The target is a bacterial DUF2188 domain-containing protein.

Target sequence: MIMEWLKRWRGEWWLEGWDTFGSHSYPIAGWYRTKEAATRAARRQLAKLEKQQPTSSSGGRGGIQDHVYVRGPNGESIRIRD

Starting minibinder: MEKYTKEEVFELILEVLKKAKSAEDLMKRTEELLADPRLSPAQKDAVKQVVATGLAYKAAGIKDAEELLREVLENLWEEVEEEEAAAAQ

In silico complex, binder last:
Amino acid sequence: MIMEWLKRWRGEWWLEGWDTFGSHSYPIAGWYRTKEAATRAARRQLAKLEKQQPTSSSGGRGGIQDHVYVRGPNGESIRIRD
Amino acid sequence: MEKYTKEEVFELILEVLKKAKSAEDLMKRTEELLADPRLSPAQKDAVKQVVATGLAYKAAGIKDAEELLREVLENLWEEVEEEEAAAAQ
């Protein structure tokens, strides 16, 4: 009952990062009530990652930059690309 | 009616989390906070999300979560501003 209340208030959309170099996922802080809000947040996260892990510095391959996924309550998994 | 700033909202959230004696008490205190007419609908949504996240951190045994919760609110505040701007149309 309290857990159901928490899920309703928090939202069920969230972001997950993928550390391409280390080959593991990690949580990105924040929960969102809609897919659209999570998608906007994911794009902001990608902009931060581009500053930290510029694709130009990886020889143009882009294969080592972290990925960002939007995750949803029904098993949705959407990689957000620039 | 004058609206709260991000920092004021964060302090309100921290106060509720600090005073709550149980999850049920937290819910009641948060519902009282959500009745505050100075909170915009978007701000109320952010309060709900950060309070719920704070309870989850407490249940996981995280004792020094203030900076984590600040980061959560900062990430959500861009959505708050967008929704408030949309509501002004």

All structures and outcomes here are computed predictions, with no laboratory measurement behind them.

## Step 1: K48E

K48, on the binder's helix 3, rests against target W9 and lies near the similarly charged target R33. With the charge reversed by K48E, predicted affinity falls, and the starting sequence remains the working design. The variant has no reliably modelled pose, so contacts cannot explain why a seemingly complementary charge fares worse here.

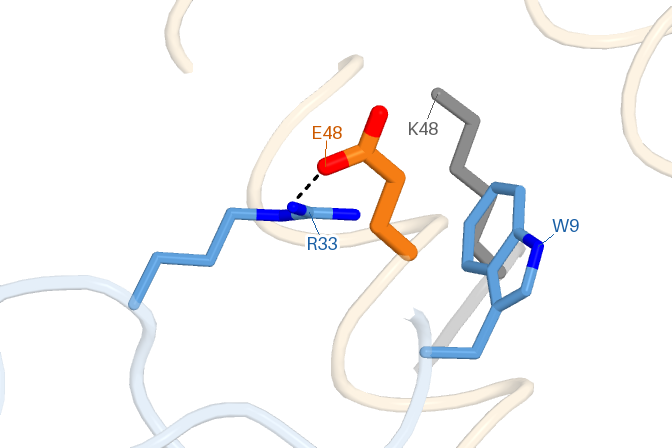
K48E beside target W9 and R33, with the old side chain gray, the new one orange and target residues blue. Each close-up shows one of several predicted models, with close polar atoms joined by dashes; the text follows the consensus of the predictions, so the two can differ.

## Step 2: L34Y and Q49Y

Tyrosines replace binder L34, which touches target W9 from helix 2, and Q49, which touches target R10 from helix 3. The pair comes out behind in the prediction and is dropped. No trustworthy complex emerges. The larger rings may crowd the interface, but neither substitution can be blamed individually.

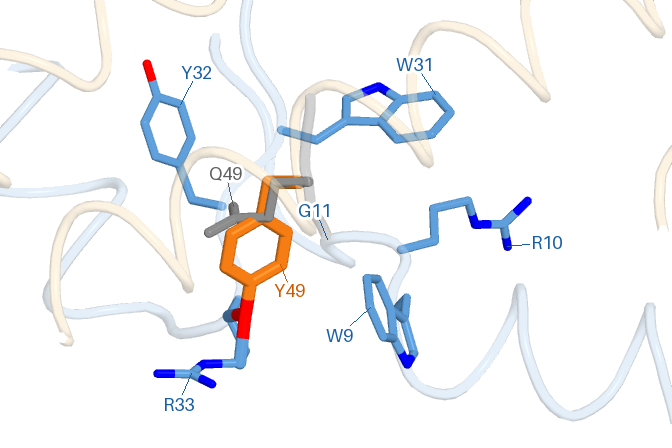
Q49Y among target W9, R10, W31 and R33.

## Step 3: A52V

A52V enlarges a helix 3 alanine that sits against target L6, W9 and R10. Predicted affinity is essentially unchanged, so alanine stays. Valine keeps those neighbours and reaches target W31, while binder Q49 gains hydrogen bonds to the backbone of target W9 and G11. The site appears to have room for a branched side chain without needing one.

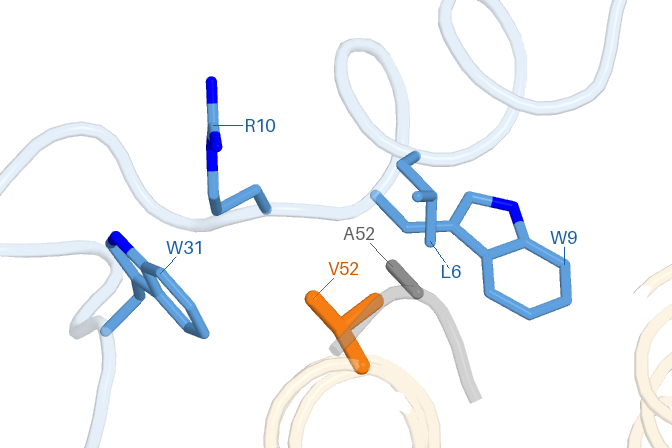
A52V with target L6, W9, R10 and W31.

## Step 4: Q49M

The binder glutamine lying against target R10 becomes a flexible, nonpolar methionine. The variant comes out level in the prediction and is not kept. M49 leans on target R33 instead, plausibly exchanging one contact for another of similar value.

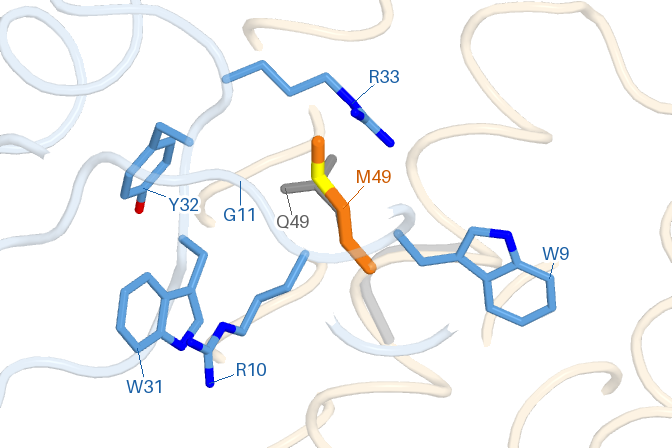
Q49M near target R10, W31 and R33.

## Step 5: K48E and E78Q

K48E, beside target W9 and R33, is combined with E78Q, which neutralises a helix 4 glutamate that touches target R44 and forms a salt bridge with it. Predicted affinity falls, and neither substitution is retained. The binder cannot be placed with confidence. Since K48E alone also falls behind, this says little about position 78.

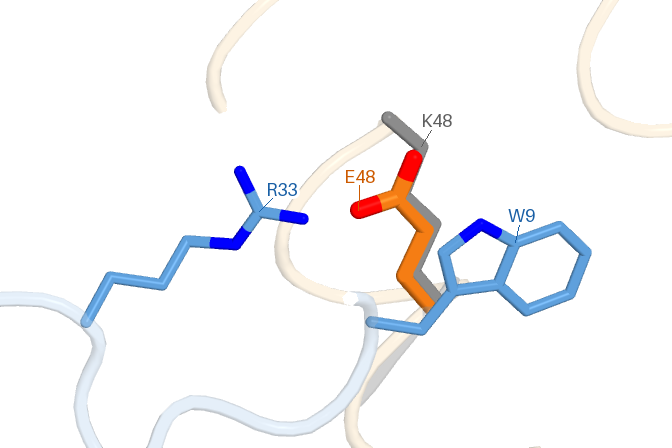
K48E near target W9 and R33, with the variant overlaid on the earlier design's pose.

## Step 6: M27E and Q49Y

M27E puts a charge where helix 2 meets target W5, and Q49Y puts a ring where helix 3 meets target R10. The prediction places this variant behind the working design, which stands. There is no dependable pose to interpret. Q49Y is shared with step 2, making it a suspect, but burying a carboxylate against tryptophan could also be costly.

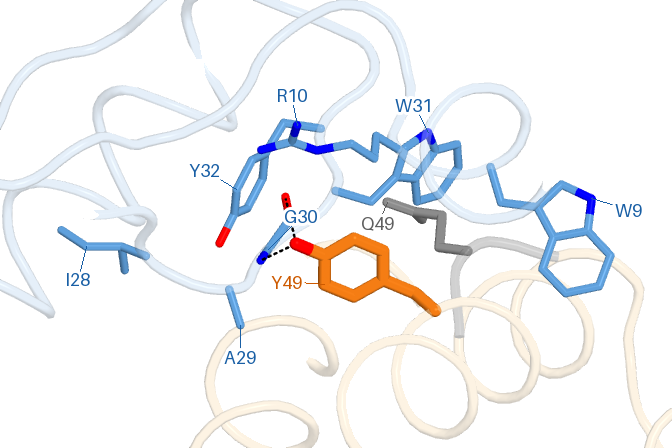
Q49Y with target W9, R10 and the stretch from I28 to Y32.

## Step 7: T53D

On helix 3, binder T53 only grazes target R10 and W31. Replacing it with aspartate leaves predicted affinity about the same, and threonine stays. D53 lies against target W31 and hydrogen bonds to its backbone. Elsewhere, binder Y57 and L68 reach target W31 and A29, and binder E74 pairs with target R44. However, binder Q49, A52 and E78 lose their packing with target R10, L6 and R44, respectively, so gains and losses may cancel.

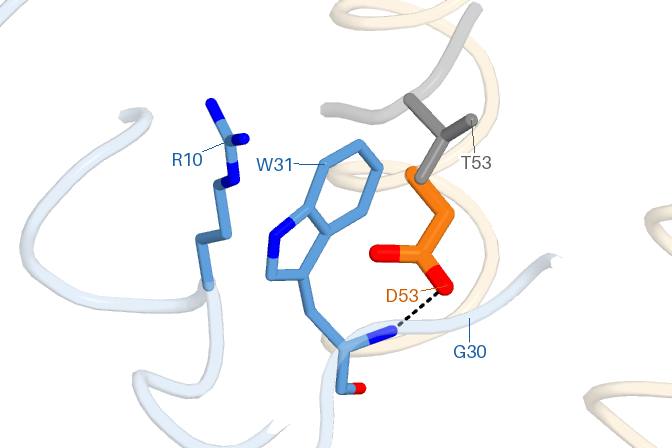
T53D beside target R10, G30 and W31.

## Step 8: Q49E

Q49E adds a negative charge to the binder side chain touching target R10, with little change in shape. It comes out behind in the prediction and is discarded. With no reliable complex, the cause is unclear, but a nearby arginine evidently does not guarantee that an acid will help.

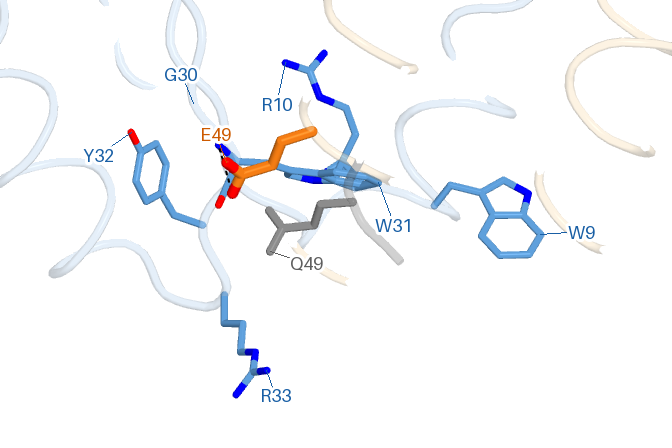
Q49E among target W9, R10, W31 and R33.

## Step 9: Q49I

The same glutamine, next to target R10, becomes a branched, hydrophobic isoleucine. Predicted affinity holds steady, and the working design is unchanged. I49 keeps the contact with target R10 and adds target W31, but the extra nonpolar contact seems to be worth little.

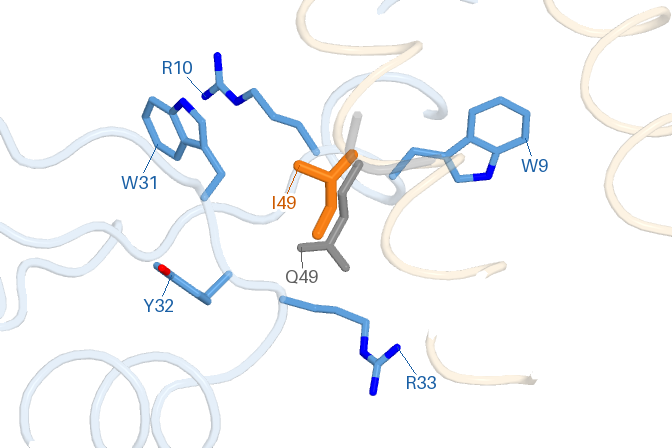
Q49I near target R10, W31 and R33.

## Step 10: Q49L

Leucine now takes the place of binder Q49 against target R10. The prediction is roughly a tie, so glutamine remains. L49 still touches R10, and binder N75 gains packing with target Y32, while binder A52 and E78 lose theirs with target L6 and R44. Together with methionine and isoleucine, this suggests that the amide at position 49 is dispensable.

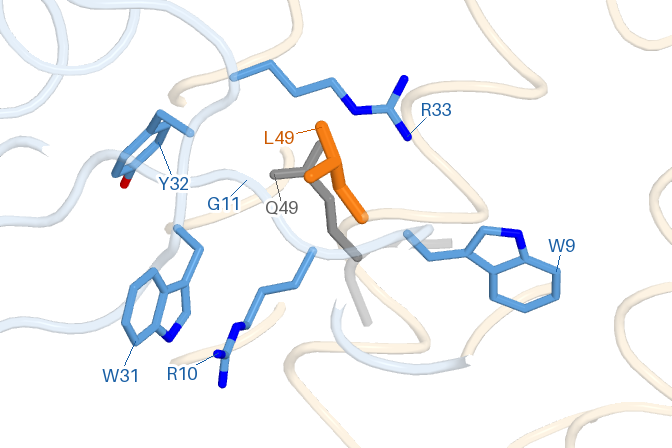
Q49L with target W9, R10, W31 and Y32.

## Step 11: E24F and D45S

Two binder acids are replaced: E24, which touches target I2 from helix 2, and D45, which forms a salt bridge with target R33 from helix 3. Predicted affinity hardly moves, and the pair is not adopted. F24 finds no lasting partner, and S45 only brushes R33. Binder L26 and L55 now meet target W5, and binder A56 meets target L6, perhaps offsetting the lost contacts.

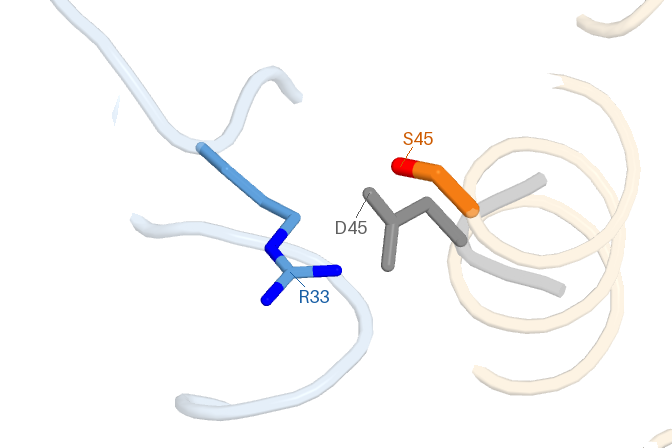
D45S next to target R33.

## Step 12: E71D and E78Q

On helix 4, E71D shortens a side chain in marginal contact with target A29, and E78Q removes the charge paired with target R44. The variant draws level in the prediction, and both glutamates stay. D71 makes no consistent contact, while Q78 still lies along R44 without the salt bridge. A new hydrogen bond from the backbone of binder N75 to R44 may compensate, as may binder L55 reaching target W5.

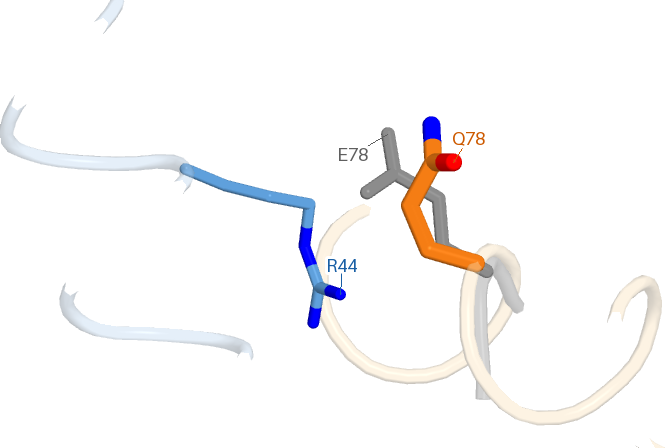
E78Q next to target R44.

## Step 13: M27H

Binder M27, which rests on target W5 from helix 2, becomes histidine. Predicted affinity rises, and M27H enters the working design. H27 contacts both target W5 and W9, and a flat, polar ring plausibly suits these tryptophans better than a flexible chain does. The effect may also be indirect: binder T53 and A56 now settle against target W31, and binder L55 against W5, while binder Q49, A52 and E78 give up packing with target R10, L6 and R44.

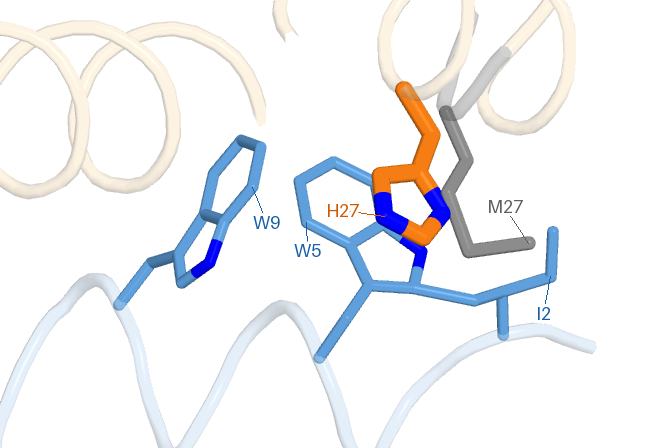
M27H with target I2, W5 and W9.

## Step 14: T53N

In the working design, binder T53 now sits against target W31. Asparagine in its place comes out ahead in the prediction and is carried forward. N53 preserves the packing and adds a hydrogen bond to the W31 backbone, which likely helps anchor helix 3 on the target loop. Aspartate makes the same kinds of contact in step 7 without a gain. A neutral amide may be cheaper to bury, although that comparison is clouded by the arrival of H27 in between.

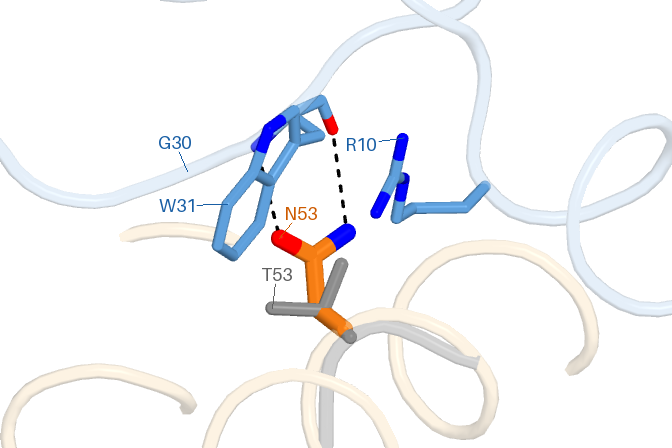
T53N beside target R10, G30 and W31.

## Step 15: K48E and A56E

Two helix 3 residues become glutamate: K48, which touches target W9, and A56, which touches target W31. Predicted affinity rises, and both substitutions join the working design. E48 stays on W9 and now lies against target R33, forming a salt bridge with it. E56 does the same with target R10, and binder Y57 gains contact with target A29.

Pairing with both arginines is a likely reason for the gain. Yet K48E falls behind in steps 1 and 5, so its effect seems to depend on context, whether from E56 or from H27 and N53. A56E is not tested alone, and the credit cannot be divided.

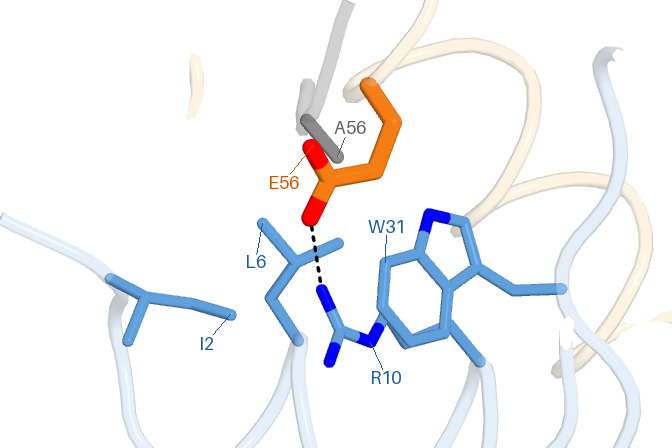
A56E with target I2, L6, R10 and W31.

## Step 16: V72I

V72I adds a carbon to a helix 4 side chain resting on target Y32. The prediction shows no real difference, and valine is retained. I72 keeps Y32 and also reaches target G30, which suggests spare room but little to gain by filling it.

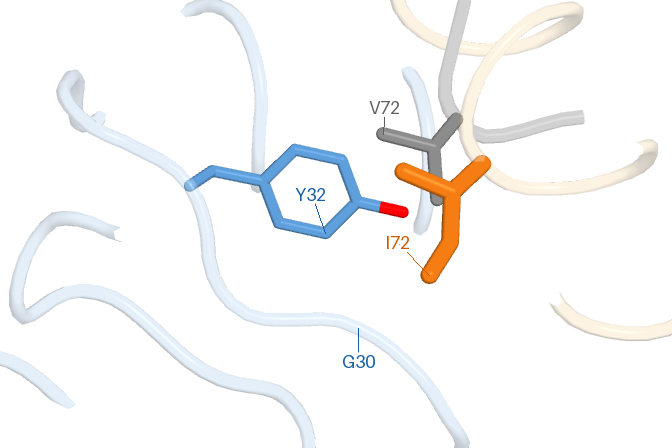
V72I beside target G30 and Y32.

## Step 17: L76I

Binder L76, on helix 4, makes only glancing contact with target Y32 and A37. Its isomer isoleucine comes out ahead in the prediction and is kept. I76 sits against Y32, probably because branching closer to the backbone puts nonpolar surface where the ring can meet it.

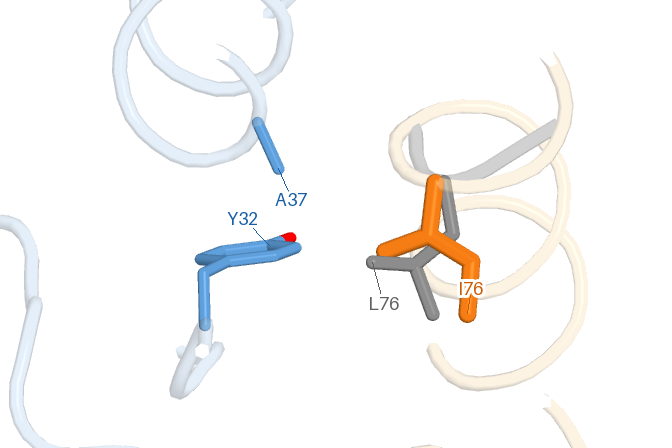
L76I beside target Y32 and A37.

## The final design

The best design carries M27H, K48E, T53N, A56E and L76I, and comes out far ahead of the start in the prediction, with a confidently modelled interface.

Final sequence: MEKYTKEEVFELILEVLKKAKSAEDLHKRTEELLADPRLSPAQKDAVEQVVANGLEYKAAGIKDAEELLREVLENIWEEVEEEEAAAAQ

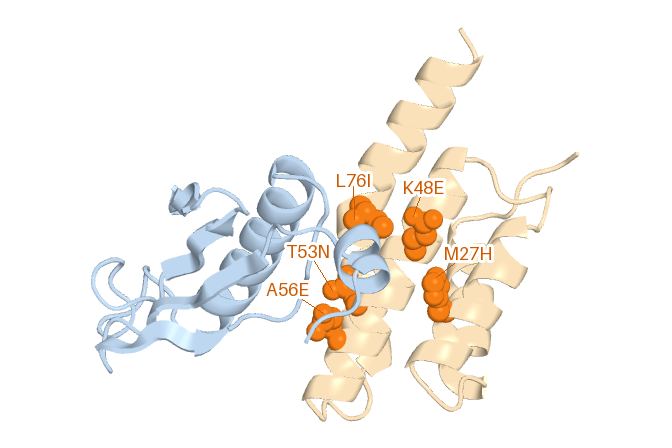
The whole final complex, with the target pale blue, the binder pale orange and side chains that differ from the start as orange spheres.

## What this target wants from a binder

The predictions favor close packing around the target's aromatic residues. Histidine at binder position 27 touches target W5 and W9 and, in the final model, hydrogen bonds to W5. Binder T30, L34, E48 and A52 also surround W9, while binder L55 covers target W5 and L6. On helix 4, the branched hydrophobic residues V72 and I76 join N75 against target Y32.

Along the target loop, the predictions favor side chains that both pack and hydrogen bond to the backbone: asparagine at binder position 53 for target W31, supported by binder Y57 at target G30.

Acids face the target's basic residues in the final model: binder D45 and E48 pair with target R33, binder E56 with target R10, binder E78 and E79 with target R40, and binder E71 with target K48. The glutamates at 48 and 56 are favored together, with H27 and N53 already present.

The changes to avoid, on these predictions, are K48E alone in the starting sequence, glutamate at 49, and Q49Y combined with L34Y or M27E. Methionine, isoleucine or leucine at 49, and slightly more bulk at 52 or 72, are tolerated but bring no predicted gain in affinity, even where they add a contact.